Side-chain substitutions in a minibinder against gluconokinase

The starting design is a 69-residue minibinder with three helices, modelled against a gluconokinase from Microbotryomycetes. All structures and outcomes here come from model predictions, and none from experiment.

Target sequence: MSNTQKPCLIIVMGTSGCGKSSAGLAVAQELGLAFVDGDDLHPAANVAKMSRGEPLNDEDRIPWLHTIRRAAILLTSPTGLSALSHPSPAEGSAPLASEGVSGDLHHVLSKVHPSTLENGAKMLKRERKGVVVGCSALRVCYRDLLRGKEAKMREGLEVPAAEDQELETYFIYLHGTRPLLLNRMTSRPGHFFKASMLDSQLATLEPPSPETEEGVAVIRLGQGEGEAQERGMKPVCDDAVDAARKWVGEA

Starting binder: SPLEELQKEVFDMMEKNRGKMSRSQFEAEIVKMMEKFRKEQGLSDDEYQELTYPMLSLLDNYMFMLNGF

Predicted structure:
């Protein structure tokens, strides 16, 4: 068989409170992959904006989403896998000052979730390489950018298809209903966490489905009438692992 | 309630460190605060696991507020 599979970027996505980190870490641990929180990959300009309390716009998101895609390429590259497979003197820490590692790769390695650093040797041995990233990815245009496709963003911004196409991007969508997601905010009556903030995210969300977008698995957080009752963390994480296994294969 | 007090302490910690911590760093601090809460309240392993959704939801909502999602 001469079919060489491209590395996988597995995005665990959904609104706030959907469990992106829990599901992403479960996938990474079960399948022997690195996990990166997409929020840790913001460029310095975005971090500065956030420190001033300024909301980000699509012009700010474009470089961030590019960085996520580039991080996946770097971590699944031969150099990245080699670096991840050689633990540092600080047991399981990624090398930070290794000769021959680009500054970009060095920076990305520092963002790998510590609990998944020990998976470096497993990642190197995998037939199909992959990495897991948590990212809300609420709009189709954000998902297209993460796929390396041409994306038409808001306010007339257009992003050409990526030059590097050696990555396949898949999405695990953690779907929660409004009642379920509101209930997760128990004892949060401070005005900061208002229903309007969740409603803004739900209004922004363009729900992916496998019928309309490639590489999508929908995992429901709820059960019962109106899907308002929690299924629980373990069944959700098991479903996320099962979906990812179909794409990236066994560890 | 003790849970409401924990949530307020977590929110205050995040506000104090706005723009100074990554999401992973916030998560690490939240875990420390949850472990302290577990010991103070005598939570079982199951009760501790049930704490995860409220705390991660608080973090996710805070990051959404900062990022605009």
């Amino acid at each position: 068989m001469s079919n060489t599979q491209k590395p996988c970027l597995i995005i665990v996505m959904g609104t706030s409170g959907c469990g992106k980190s829990s599901a992403g870490l479960a996938v990474a641990q079960e399948l022997g992959l690195a996990f990166v929180d997409g929020d840790d990959l913001h460029p310095a300009a975005n971090v500065a904006k956030m420190s001033r309390g300024e909301p980000l716009n699509d012009e700010d998101r474009i470089p961030w989403l590019h960085t996520i895609r580039r991080a996946a390429i770097l971590l699944t590259s031969p150099t990245g896998l080699s670096a991840l497979s050689h633990p540092s003197p600080a047991e399981g820490s990624a090398p930070l000052a290794s000769e021959g590692v680009s500054g970009d790769l060095h920076h990305v390695l520092s963002k790998v979730h510590p609990s998944t650093l020990e998976n470096g040797a497993k990642m190197l041995k995998r037939e199909r390489k992959g990495v897991v990233v948590g990212c809300s990815a609420l709009r189709v245009c954000y998902r297209d950018l993460l796929r390396g496709k041409e994306a038409k963003m808001r306010e007339g911004l257009e992003v050409p298809a990526a030059e590097d196409q050696e990555l396949e991007t898949y999405f695990i969508y953690l779907h929660g209903t409004r009642p379920l997601l509101l209930n997760r905010m128990t004892s949060r009556p401070g005005h900061f966490f208002k229903a309007s903030m969740l409603d803004s995210q739900l209004a922004t969300l363009e729900p992916p489905s496998p019928e309309t977008e490639e590489g999508v698995a929908v995992i429901r957080l709820g059960q019962g009438e109106g899907e308002a009752q929690e299924r629980g963390m373990k069944p959700v994480c098991d479903d996320a692992v099962d979906a990812a296994r179909k794409w990236v294969g066994e560890a | 309630s003790p849970l409401e007090e924990l949530q307020k302490e977590v929110f205050d910690m995040m506000e104090k460190n706005r723009g100074k911590m990554s999401r992973s760093q916030f998560e690490a601090e939240i875990v420390k605060m949850m472990e302290k809460f577990r010991k103070e309240q005598g939570l079982s392993d199951d009760e501790y696991q049930e704490l995860t959704y409220p705390m991660l939801s608080l973090l996710d909502n805070y990051m959404f507020m900062l990022n605009g999602f």

The binder's third helix supplies most of the interface, running past the target's S16 and G17 and reaching its D39, M50, F192 and F193. From the second helix, R23 and S24 bond to the target's D37 and D40, while F11 in the first rests against target F192. Each candidate is made from, and compared with, the best design so far, called the template.

The first candidate changes N to Y at position 67, in the third helix, and ranks lower. The asparagine hydrogen-bonds to target D39 and lies against H42 and M50. With tyrosine the model cannot place the binder reliably, perhaps because the rigid ring is too bulky here.

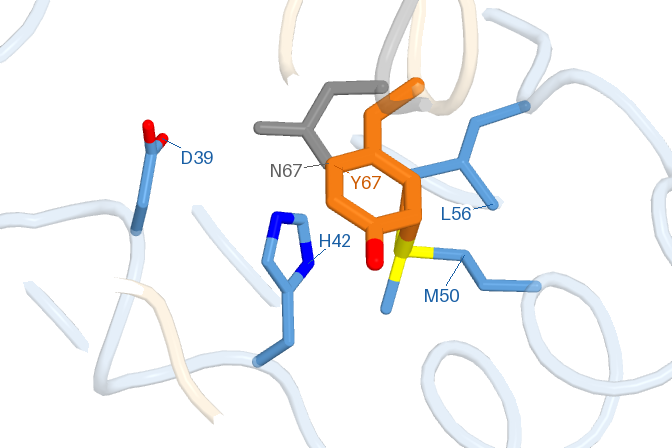
N to Y at position 67 beside target D39, H42, M50 and L56, with the old side chain gray, the new one orange and target residues blue. The close-ups each come from a single predicted structure, whose polar contacts are dashed; the description keeps to bonds found in a majority of the models.

G to N at position 19, in the loop after the first helix, is computed to be unfavorable. The glycine only grazes target V47 and S51, and the asparagine version has no dependable pose. The loop may need glycine's backbone freedom, though the contacts cannot establish this.

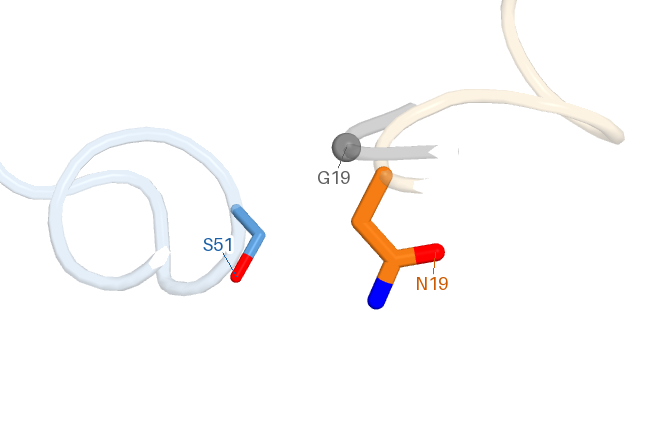
G to N at position 19, with target S51.

Two third-helix substitutions come together, L to F at position 58 and N to Q at position 67, for a predicted gain. The leucine has no steady partner, whereas phenylalanine meets the ring of target F192. The longer glutamine keeps the bond to target D39, adds one to H42 and reaches L56, while its backbone bonds to R61. Either change could be responsible, and both enter the template.

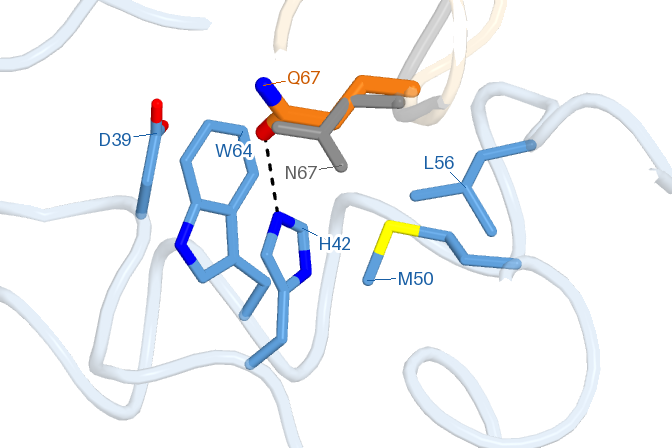
N to Q at position 67, among target D39, H42, M50, L56 and W64.

With E to L at position 4, in the first helix, the ranking is about the same. Both side chains rest on target P189, so this contact seems not to depend on charge. The template keeps glutamate.

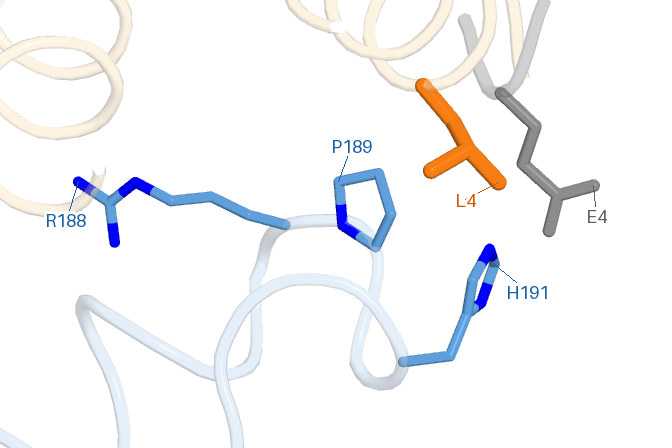
E to L at position 4, near target R188, P189 and H191.

The modelled interface improves with P to A at position 54. Proline lies against target R188, which alanine hardly reaches. Elsewhere, binder Q7 meets target F192 and binder D60 pairs with target K20, but that salt bridge also appears in the previous candidate without benefit. A plausible explanation is that alanine suits the third helix better than proline, which lacks a backbone NH. Alanine is carried forward.

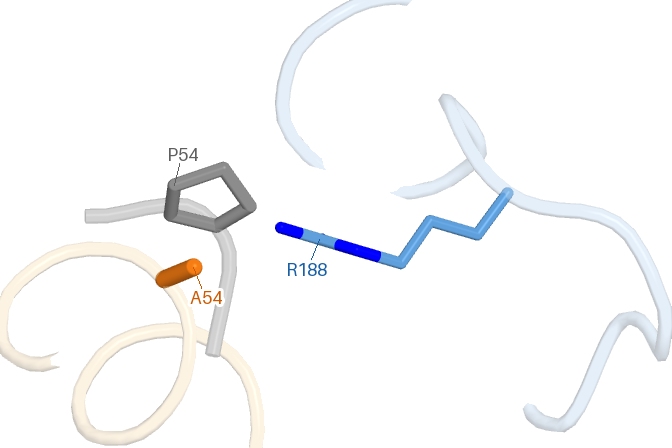
P to A at position 54, with target R188.

F to L at position 11 gives a predicted loss. From the first helix, the template's phenylalanine touches both target F192 and F193, while leucine retains only F192. The larger ring probably covers this aromatic pair better, and it stays.

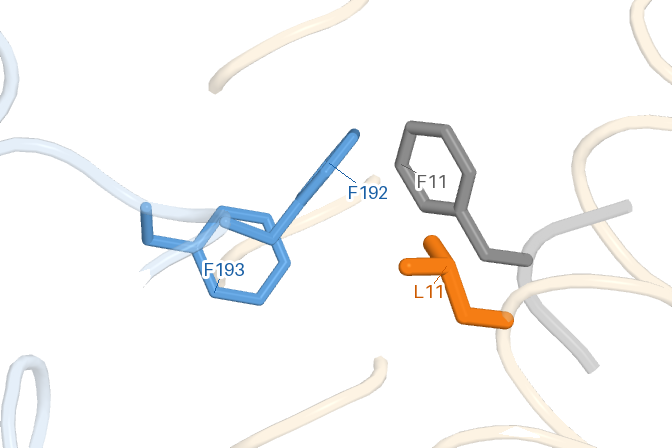
F to L at position 11, facing target F192 and F193.

The candidate with M to K at position 63 ranks far lower. This third-helix methionine lies against target D39, so lysine might seem a natural partner, yet no reliable pose emerges. The contacts leave the cause open, but an opposite charge nearby is evidently no guarantee of a gain.

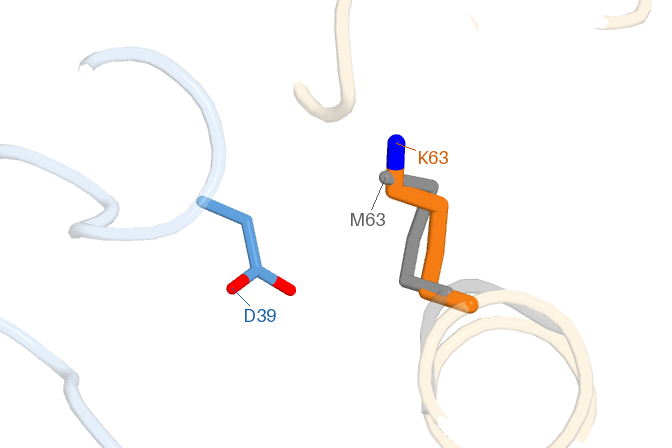
M to K at position 63, beside target D39.

Substituting F to N at position 64, also in the third helix, is computed to be unfavorable. The phenylalanine sits among target T15, S16, K20, S136 and Q201. Asparagine hydrogen-bonds to S16 and Q201 but gives up the other contacts, and binder D60 loses its links to target G17 and K20. The new bonds apparently fail to repay these losses.

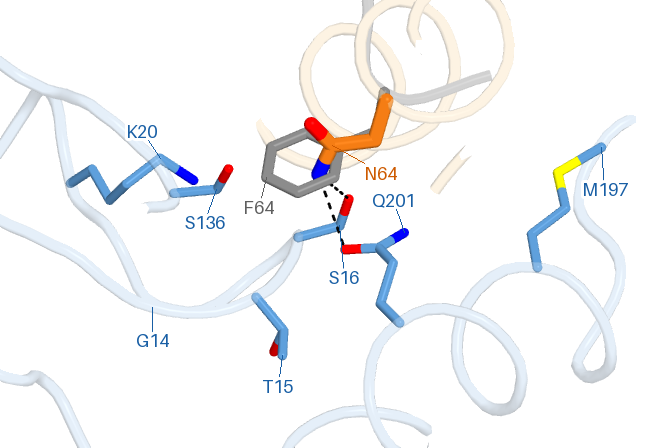
F to N at position 64, among target T15, S16, K20, S136 and Q201.

F to D at position 64 brings a large predicted gain. Aspartate also gives up the ring's packing and bonds to target S16, but it forms a salt bridge with K20 as well, despite the like charge of target D39 nearby. Binder D60 shifts from target G17 and K20 to bond with S21. Since the similarly sized asparagine ranks lower, the negative charge is the likely advantage. D64 joins the template.

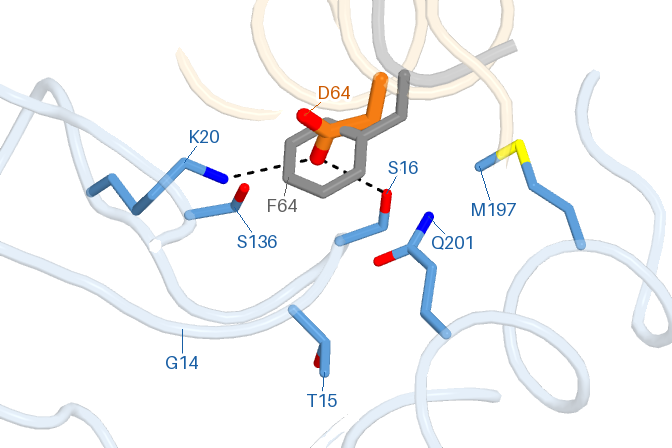
F to D at position 64, among target T15, S16, K20, S136 and Q201.

With Y to E at position 53, the modelled interface deteriorates sharply. The tyrosine, early in the third helix, lies across target S22 and M233, whereas glutamate only brushes S22. Binder D60 also loses its bond to the backbone of target S21. The broad ring may steady this end of the helix in a way a charged, flexible chain cannot.

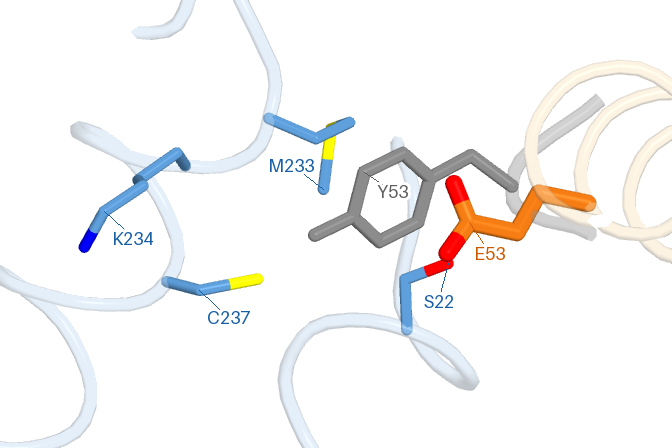
Y to E at position 53, near target S22, M233, K234 and C237.

R to Q at position 18 is computed to be strongly unfavorable. This loop arginine rests on target S51 and hydrogen-bonds to its backbone, and with glutamine the binder's placement becomes uncertain. Arginine's reach and bonding group may be needed to secure the loop.

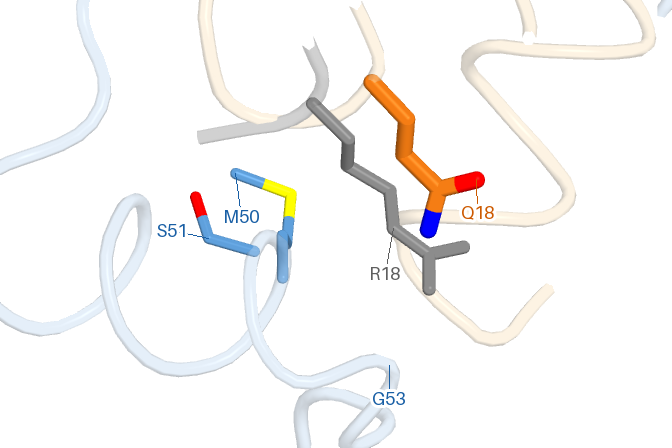
R to Q at position 18, near target M50, S51 and G53.

Changing S to D at position 57, in the third helix, makes a candidate that ranks higher. Serine scarcely meets target G17, while aspartate settles against it and hydrogen-bonds to the backbone of target G19. These glycines belong to the kinase's phosphate-binding loop, whose backbone NH groups typically welcome negative charge. That probably explains the gain, and D57 is kept.

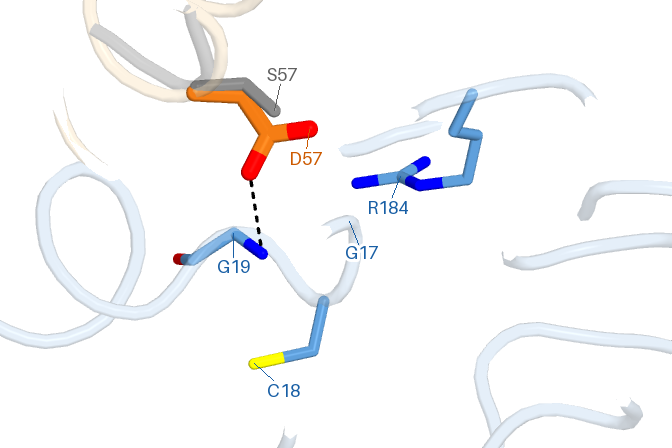
S to D at position 57, beside target G17, C18, G19 and R184.

Q to E at position 67 leaves the ranking essentially unchanged. Glutamine hydrogen-bonds to target D39 and touches M50 and L56. Glutamate keeps L56, trades M50 for W64 and forms a salt bridge with target R61, but now faces D39 as a like charge. These effects may cancel, and the template retains glutamine.

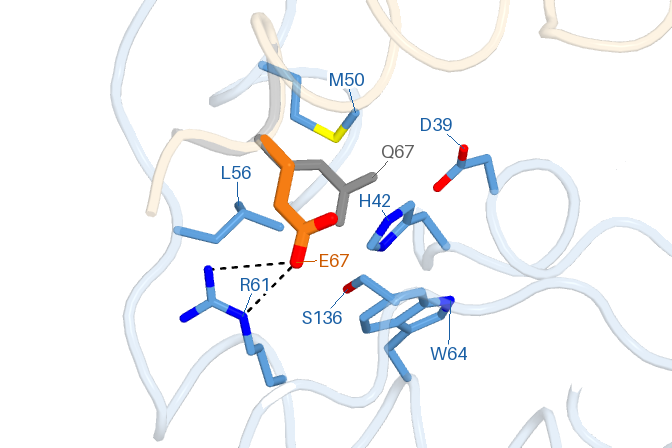
Q to E at position 67, among target D39, M50, L56, R61 and W64.

K to W at position 8, in the first helix, makes no clear predicted difference. Lysine already leans on target F192, and the much larger tryptophan finds no further partner. Lysine stays.

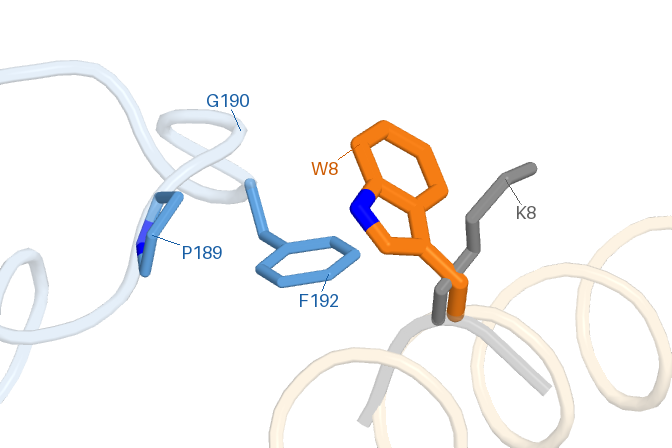
K to W at position 8, near target P189, G190 and F192.

Combining R to F at position 18 with F to Q at position 69 produces a large predicted loss. F18 has no steady hold on the target, so the link to S51 is gone. At the binder's end, F69 lies against target R61, L138 and Q201 and bonds to S200 through its backbone, whereas Q69 makes only glancing contacts. The loss cannot be divided between the two, although the earlier glutamine result suggests that removing R18 could itself be costly.

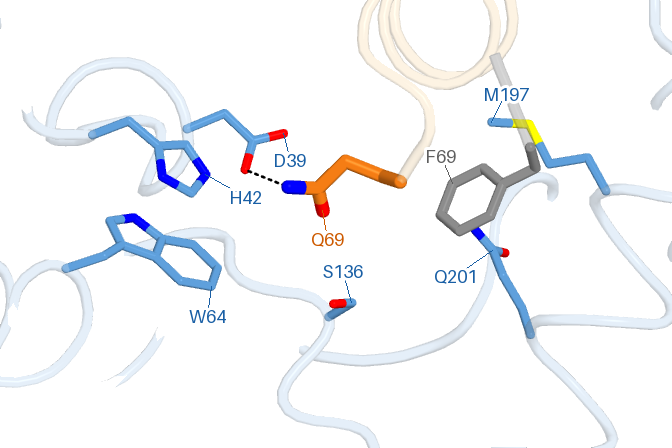
F to Q at position 69, with the old binder laid onto the new pose, near target D39, H42, W64, S136, M197 and Q201.

For M to K at position 65, in the third helix, the computed outcome is about neutral. Both residues lie against target F193 and M197, presumably because lysine's hydrocarbon stretch can stand in for methionine. The template is unchanged.

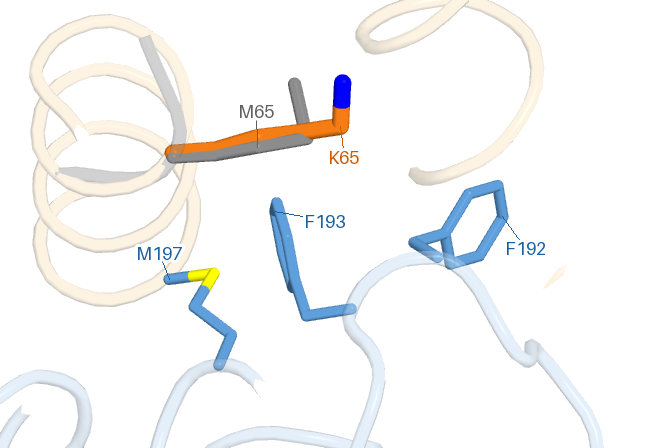
M to K at position 65, near target F192, F193 and M197.

The best design overall carries A54, D57, F58, D64 and Q67. It ranks far higher than the start, and its interface is predicted with confidence.

Final binder: SPLEELQKEVFDMMEKNRGKMSRSQFEAEIVKMMEKFRKEQGLSDDEYQELTYAMLDFLDNYMDMLQGF

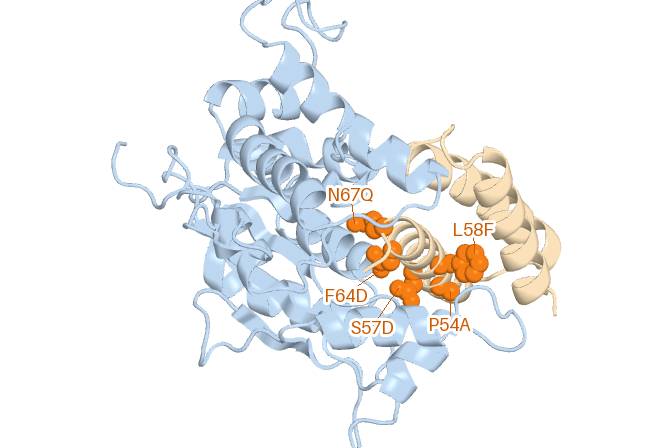
The final complex, with the target pale blue, the binder pale orange and side chains that differ from the start as orange spheres.

Against this target, the predictions favor short acidic side chains at binder positions 57 and 64, facing the target's stretch from S16 to K20, with binder D60 bonding to S21 alongside. At 64, a neutral amide does not suffice. They favor aromatic rings at 11, against target F192 and F193, and at 53, against S22 and M233, together with arginine at 18, glycine at 19, alanine at 54 and methionine at 63. F58 and Q67 are supported only as a pair, and F69 is worth keeping although it is never varied alone.

Binder positions 4, 8 and 65 tolerate the substitutions tried, and 67 accepts glutamate about as well as glutamine. The predictions argue against tyrosine at 67, lysine at 63, asparagine at 19, and replacing the binder's F11, R18 or Y53 with a smaller side chain.